# Fitting a minibinder to the head-to-tail stopper

The site on the head-to-tail stopper posed a mixed chemical problem. Its strands and loops presented aliphatic and aromatic side chains alongside charged residues and exposed backbone groups. Covering nonpolar surface is generally favorable, but any polar group buried along with it loses its water and needs another partner.

Target sequence: MIHIPFTGNLAAQRRITTVHRIDVTEHGADPGADARVQLKDTDSNGVLLCDIRLAPKESRHIAFSPPLYFPAGVYLQVSAGTVRGSVTGE

Starting minibinder, 87 residues: MRRVEADGVTLLFDEERIPPEAQREIQRNYPGRVRAFLEDRSMDFFPLQVPIRRDGREVIAYVQVTPDPGDPRAARLRLKAIYPARR

Predicted starting complex, target first:
């Protein structure tokens, strides 16, 4: 089980094909702004498997049951706003 | 669209695109997860990755679940991808 912190896009994690959990918080300057984080297979053009929209200062904690499968590895994109968080997978 | 009532939810399958084996698997084993998604929409959609057999091989059918705009107890299910199962 691997825990990967992020504050921006994560380049393709080819060794991580199964995501068990994502934890993310909108972390922009006060008062914050809307944010969006996406999990895709392979790269920015890959199949979208998770799409999280955050309000200012919102945190989201998602445990996937069953874990999400990314055949060619998980890619994380911060498509709007400023966030911090971690992805947990194997 | 094929309508199935199961476990307190209505499943609206895009039946022309979703393999019949995946439709059967979803209606049998996943209505509770669809209901949970409809009751707590932490994401815009719920990703179902359903193992099925095809030509003697196991593959994953990725079916995306979205709320039906006209019925709060119904979900639309659409095929997004089919890919090989894990090696």
């Amino acid at each position: 089980m691997i825990h990967i912190p992020f504050t921006g896009n994560l380049a393709a994690q080819r060794r991580i094909t199964t995501v068990h959990r994502i934890d993310v918080t909108e972390h922009g300057a006060d008062p914050g702004a809307d944010a969006r984080v996406q999990l895709k297979d392979t790269d920015s053009n890959g199949v979208l498997l998770c799409d999280i929209r955050l309000a200012p200062k919102e945190s989201r904690h998602i445990a996937f049951s069953p874990p999400l499968y990314f055949p060619a590895g998980v890619y994380l994109q911060v498509s709007a706003g400023t966030v911090r968080g971690s992805v947990t997978g194997e | 669209m094929r309508r199935v009532e199961a476990d307190g939810v209505t499943l609206l399958f895009d039946e022309e695109r979703i393999p019949p084996e995946a439709q059967r698997e979803i209606q049998r084993n996943y209505p509770g997860r669809v209901r949970a998604f409809l009751e707590d929409r932490s994401m815009d959609f719920f990703p179902l990755q359903v193992p099925i057999r095809r030509d003697g091989r196991e593959v994953i059918a990725y079916v995306q679940v979205t709320p039906d705009p006209g019925d709060p107890r119904a979900a639309r299910l659409r095929l997004k991808a089919i890919y090989p199962a894990r090696r």

All structures and outcomes described here were computed from models of the interface, and none was measured.

In the starting model, a binder loop spanning S42 to F45 lay against the target's strands, with binder D44 forming a salt bridge to target R53. The binder's own strands supplied P47, Q49, I60, Y62 and Y83, which met target residues V47 to L49, L68, Y69 and P71. Each candidate was made from the best design so far and compared with it.

## 1. Y62->M and A85->Y

For Y62->M with A85->Y, the call was that predicted binding went down. On strand 4, binder Y62 had covered target V47, L48 and L49 and hydrogen-bonded to the L48 backbone. Methionine retained only L49. In the binder's terminal loop, the new Y85 settled against target Y69 while R86 lost its contact there, and binder A81 gained target V47.

A flexible chain probably covered this patch less well than a ring, although the two substitutions were not separated. Neither was kept.

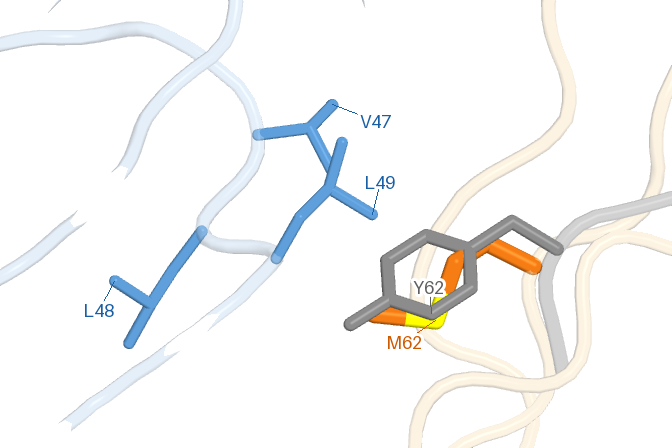
Binder Y62->M beside target V47, L48 and L49, with the old side chain in gray, the new one in orange and target residues in blue. Each close-up shows one of several predicted models, with close polar atoms joined by dashes; some don't hold up in repeat predictions, and the text doesn't count them.

## 2. Q49->M

The Q49->M variant was predicted to bind far less avidly than the best design so far. Binder Q49, on strand 3, had rested against target L49 and Y69 and formed a hydrogen bond to the Y69 backbone. With methionine, the binder could not be placed reliably. Methionine is similar in length but lacks the amide, which suggested that this hydrogen bond helped to position the binder. Q49 stayed.

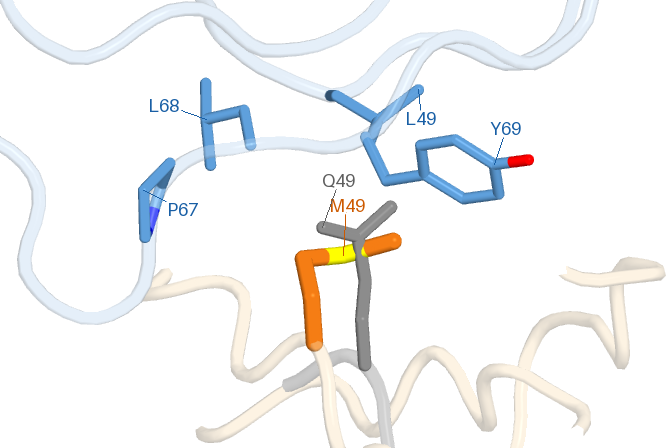
Binder Q49->M with target L49, P67, L68 and Y69.

## 3. P20->E and S42->T

The computed effect of P20->E with S42->T on binding was favorable. Binder position 20, in helix 1, had no persistent target contact as either residue. In the loop, binder T42 kept the hydrogen bond that the S42 backbone had made to target R60. Elsewhere, binder P47 lost contact with target L49.

These contacts did not explain the gain. Branched threonine may have steadied the loop, but neither substitution could be credited alone. Both were carried forward.

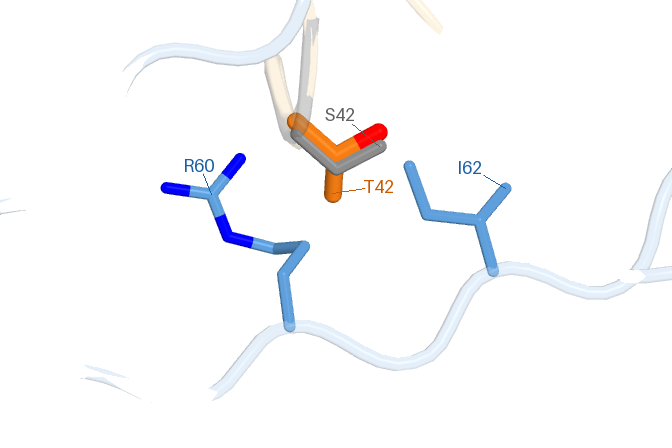
Binder S42->T near target R60 and I62.

## 4. R86->P

Under R86->P, interaction with the target was expected to be essentially unaffected. Binder R86, in the terminal loop, had hydrogen-bonded to target T18 and leaned on target Y69. Proline gave up the hydrogen bond but still met Y69. The bond to T18 therefore seemed to contribute little, or its loss was offset by a stiffer loop. The substitution was not adopted.

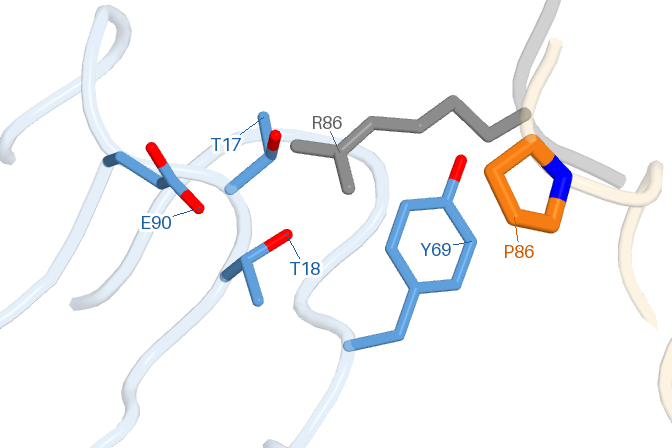
Binder R86->P with target T17, T18, Y69 and E90.

## 5. P47->F

The call for P47->F was a large fall in predicted binding. Binder P47, on strand 3, had sat against target L68, and the phenylalanine variant gave no dependable model of the complex. The large ring may not have fitted, or the binder may have needed proline's backbone constraint just after its contact loop. P47 was retained.

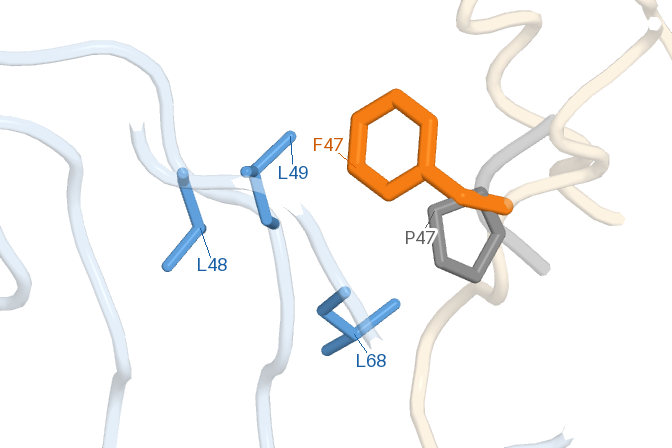
Binder P47->F among target L48, L49 and L68.

## 6. R33->Y and P84->H

The variant with R33->Y and P84->H was predicted to bind about as well as the best design so far. In helix 1, binder R33 had only grazed target S65 and P66, whereas tyrosine lay against both. Binder position 84, on strand 5, traded a faint contact with target Y69 for a faint one with P71.

Binder P47 regained target L49, but binder M43 lost target F64. Binder D44 drew away from the like charge of target D51 and lost its packing against target R53. Gains and losses may have cancelled, and the pair was set aside.

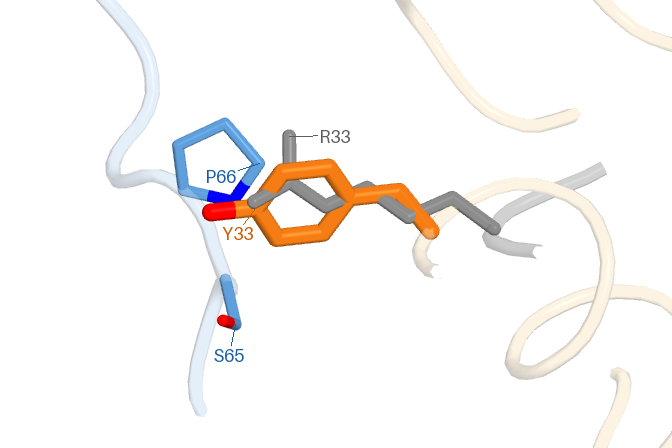
Binder R33->Y beside target S65 and P66.

## 7. Q64->F and R86->E

Together, Q64->F and R86->E were computed to be strongly unfavorable for binding. Binder Q64, on strand 4, had just brushed target L48, while binder R86 had reached target T18 and Y69. The variant had no trustworthy bound arrangement from which to read new contacts.

Since proline had been tolerated at 86, losing arginine was an unlikely explanation by itself. Glutamate may have been repelled by nearby target E90, or phenylalanine may have crowded the interface. Both were dropped.

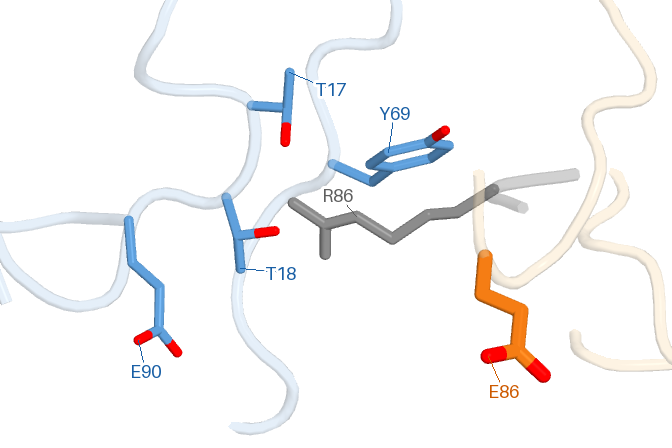
Binder R86->E with target T17, T18, Y69 and E90.

## 8. Y62->L and Q64->M

Under Y62->L with Q64->M, the modelled interaction was disfavored. Leucine at binder position 62 touched only target L49, giving up V47, L48 and the hydrogen bond to the L48 backbone. Binder M64 made only glancing contact with target L48 and L49. The binder's loop also loosened, with M43 leaving target F64 and D44 easing away from target D51 and R53.

As in candidate 1, a nonaromatic residue at 62 covered less of the patch, a plausible cause of both declines. Neither substitution was kept.

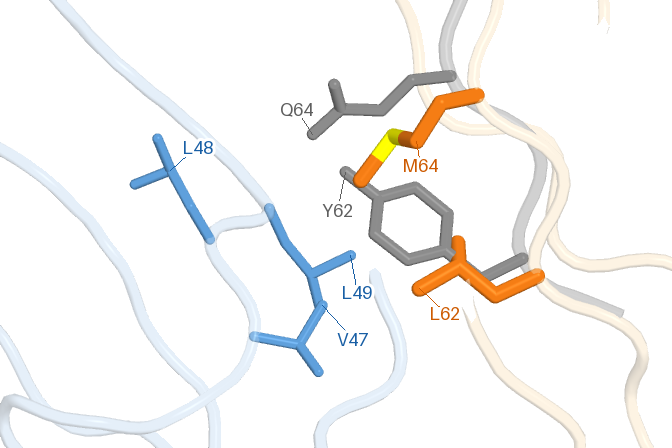
Binder Y62->L and Q64->M facing target V47, L48 and L49.

## 9. Y83->F

For Y83->F, the call was that predicted binding went up. On strand 5, binder Y83 had contacted target Y69 and P71. Phenylalanine kept P71 and exchanged Y69 for target V47 and L49. Binder P47 also recovered target L49, and binder P84 met target P71.

Removing the hydroxyl probably let the ring settle among nonpolar side chains without burying a polar group. This candidate became the best design so far.

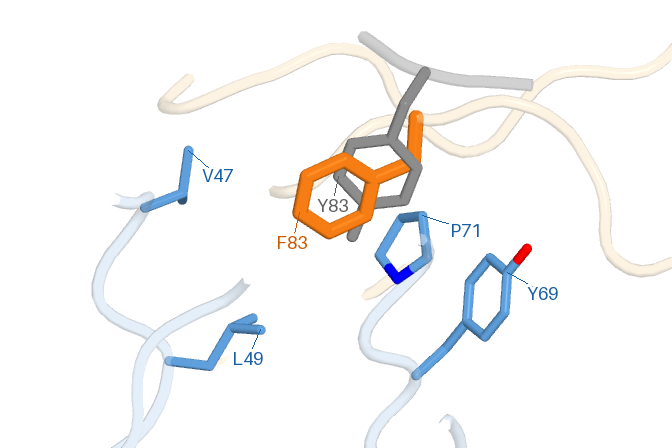
Binder Y83->F among target V47, L49, Y69 and P71.

## 10. Y62->L and F83->G

The variant with Y62->L and F83->G was expected to bind far less avidly than the best design so far. The binder's rings at 62 and 83 had jointly covered target V47, L48, L49 and P71, and without them the binder's placement became uncertain. Glycine offers no side chain and tends to destabilize strands, so it may have compounded the reduced coverage seen earlier with leucine. Both rings stayed.

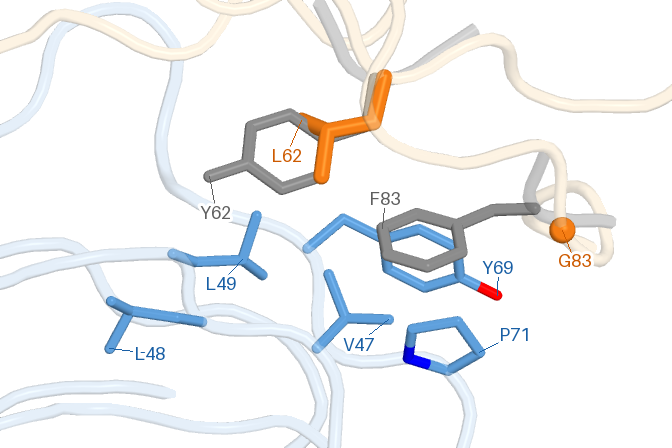
Binder Y62->L and F83->G with target V47, L48, L49, Y69 and P71.

## 11. F83->R

The predicted effect of F83->R on binding was strongly unfavorable. Binder F83 had nestled against target V47, L49 and P71, and the arginine variant yielded no convincing complex. A charged group would be costly to strip of water on this nonpolar patch, and nearby target D41 apparently did not compensate. Arginine was not carried forward.

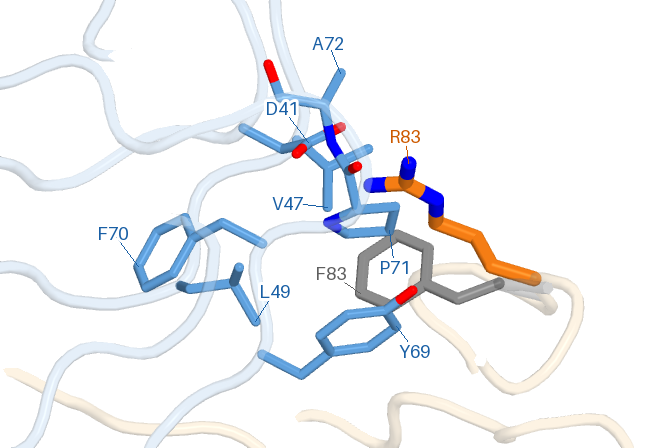
Binder F83->R, overlaid on the earlier design's pose, with target D41, V47, L49, Y69, F70, P71 and A72.

## 12. I60->Y

Under I60->Y, interaction with the target was predicted to be disfavored. Both isoleucine and tyrosine at this position on binder strand 4 lay against target Y69, and the variant added a hydrogen bond from the backbone of binder P84 to that residue. The contacts did not account for the decline, though compact, branched isoleucine may have suited the strand better. I60 was retained.

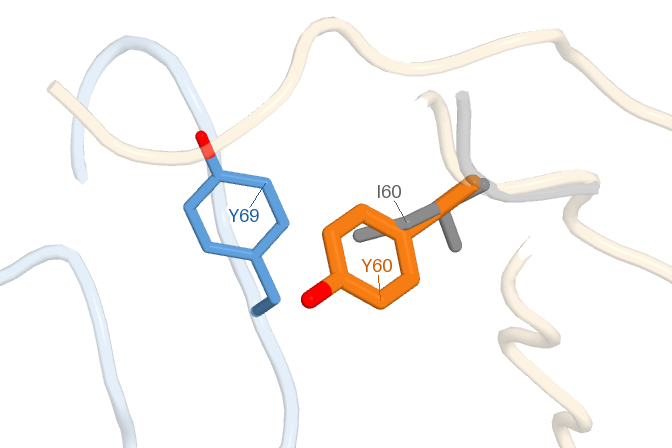
Binder I60->Y next to target Y69.

## 13. F45->Y

The call for F45->Y was a steep drop in predicted binding. In the binder's loop, F45 had stretched across target L48, L49, C50 and D51. Tyrosine hydrogen-bonded to the backbone of L49, C50 and D51 and still lay against them, but lost L48. Binder Y62 also lost its packing against target L48. Binder D44 moved away from target D51, easing a like-charge approach but breaking the hydrogen bond between their backbones.

Accommodating the hydroxyl appeared to displace the loop, at a cost that its new hydrogen bonds did not repay. F45 stayed.

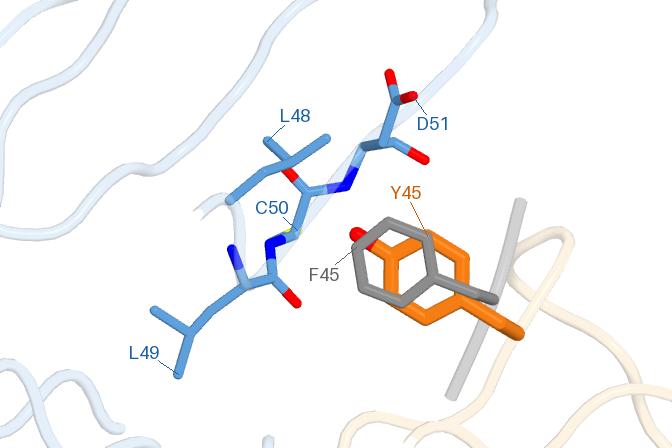
Binder F45->Y along target L48, L49, C50 and D51.

## 14. F45->Y and F83->Y

The variant with F45->Y and F83->Y was predicted to bind far less avidly than the best design so far. Binder Y45 again bonded to the target backbone and lost target L48, this time also losing its packing against C50. Binder Y83 kept target V47 and P71 but released L49.

Along the binder's loop, T42 lost a contact it had by then with target I62, M43 lost target F64, and D44 lost its backbone pairing with target D51. F45->Y alone had already produced a large decline, so the share due to F83->Y was unclear. Neither was adopted.

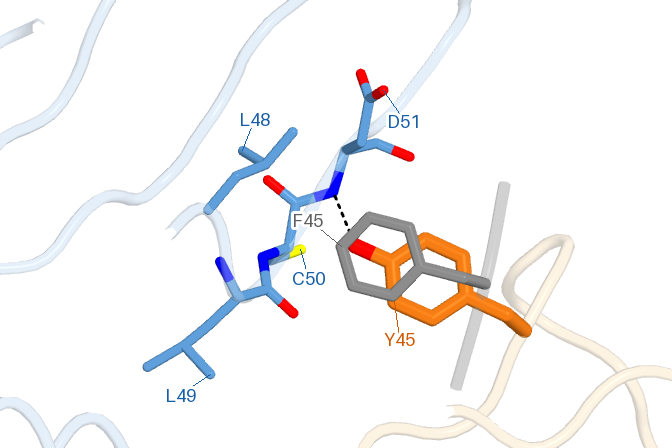
Binder F45->Y in the paired variant, with target L48, L49, C50 and D51.

## 15. Y62->F and R86->P

Together, Y62->F and R86->P were computed to be favorable for binding. Binder F62 lost the hydrogen bond to the target L48 backbone but, unlike methionine or leucine, still covered target V47, L48 and L49. Binder P86 kept target Y69 and lost T18. Binder T42 gained packing against target R60, and binder Q49 against target L68, while binder P47 left target L49.

R86->P had been neutral in an earlier background, which pointed to Y62->F as the likelier contributor. The ring at 62 seemed to matter more than its hydroxyl. Both substitutions were carried forward.

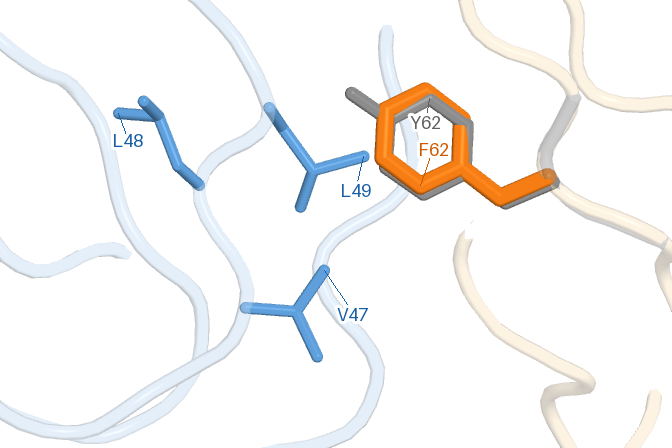
Binder Y62->F against target V47, L48 and L49.

## 16. T42->S and F83->Y

Under T42->S with F83->Y, the modelled interaction was strongly disfavored. Both substitutions restored starting residues. Binder S42 kept its backbone hydrogen bond to target R60 and its contact with target I62, but no longer packed against R60. Binder Y83 held only target P71, losing V47 and L49.

The retreat at 83 agreed with candidate 9, although removing threonine's methyl group may also have contributed. T42 and F83 were retained.

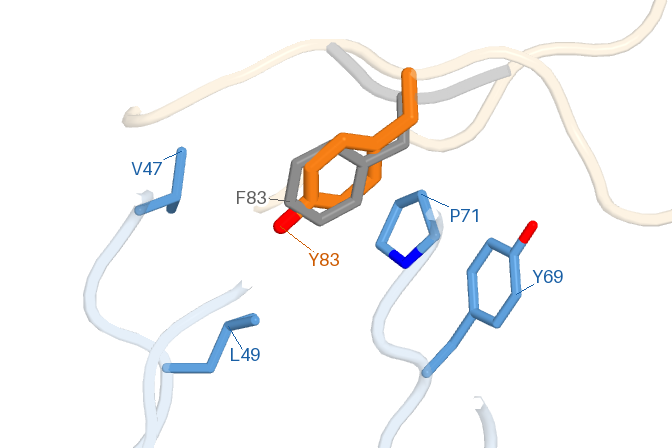
Binder F83->Y with target V47, L49, Y69 and P71.

## 17. T42->Q and P86->M

For T42->Q with P86->M, the call was that predicted binding stayed about flat. Binder Q42 preserved threonine's contacts with target R60 and I62 and added a hydrogen bond to the backbone of target H61. Binder M86 rested on target Y69, as proline had. Ordering more flexible side chains may have offset the added bond. The pair was not kept.

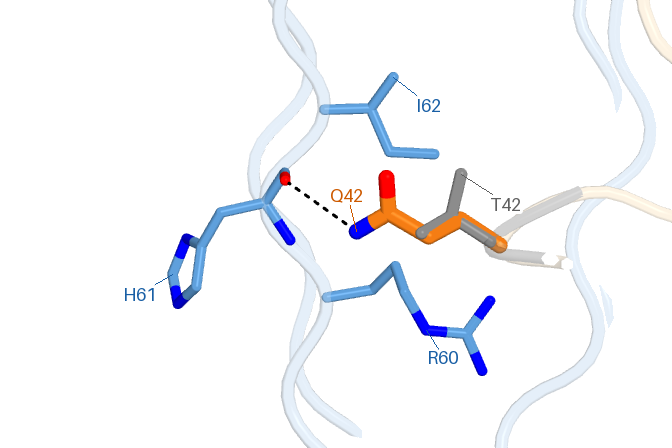
Binder T42->Q beside target R60, H61 and I62.

## The final design

The overall best was candidate 15, carrying P20->E, S42->T, Y62->F, Y83->F and R86->P. Its predicted binding was far better than that of the starting design, and its interface was modelled with confidence.

Final sequence: MRRVEADGVTLLFDEERIPEEAQREIQRNYPGRVRAFLEDRTMDFFPLQVPIRRDGREVIAFVQVTPDPGDPRAARLRLKAIFPAPR

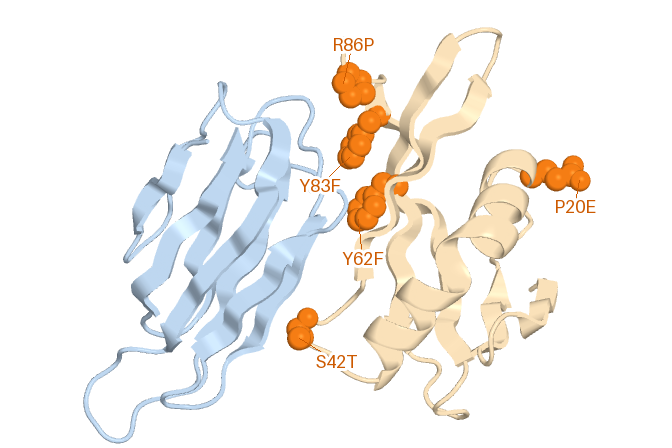
The whole final complex, with the target in pale blue, the binder in pale orange and side chains that differ from the start as orange spheres.

## What this target wants from a binder

The predictions favored phenylalanine at binder positions 45, 62 and 83, together covering target V47 to D51 and P71. Phenylalanine beat tyrosine in single substitutions at 45 and 83, and as part of a pair at 62. Around these rings, the favored design held proline at 47 against target L68, isoleucine at 60 against target Y69, and a glutamine amide at 49 bonded to the Y69 backbone.

In the binder's loop, T42 met target R60 and I62, M43 covered target C50, I62 and F64, and D44 paired with the target D51 backbone and formed a salt bridge to target R53. M43 and D44 were never varied, so their importance remained untested. Binder position 86 was more permissive, accommodating arginine, proline or methionine.

The predictions argued against bulky rings at binder positions 47 and 60, loss of the amide at 49, hydroxyls on the rings at 45 and 83, and arginine at 83. Paired substitutions also cautioned against removing the ring at 62 and against combining F64 with E86. Added hydrogen bonds did not reliably improve predicted binding, and the models favored close nonpolar coverage that left the bonds to the backbone of target D51 and Y69 intact.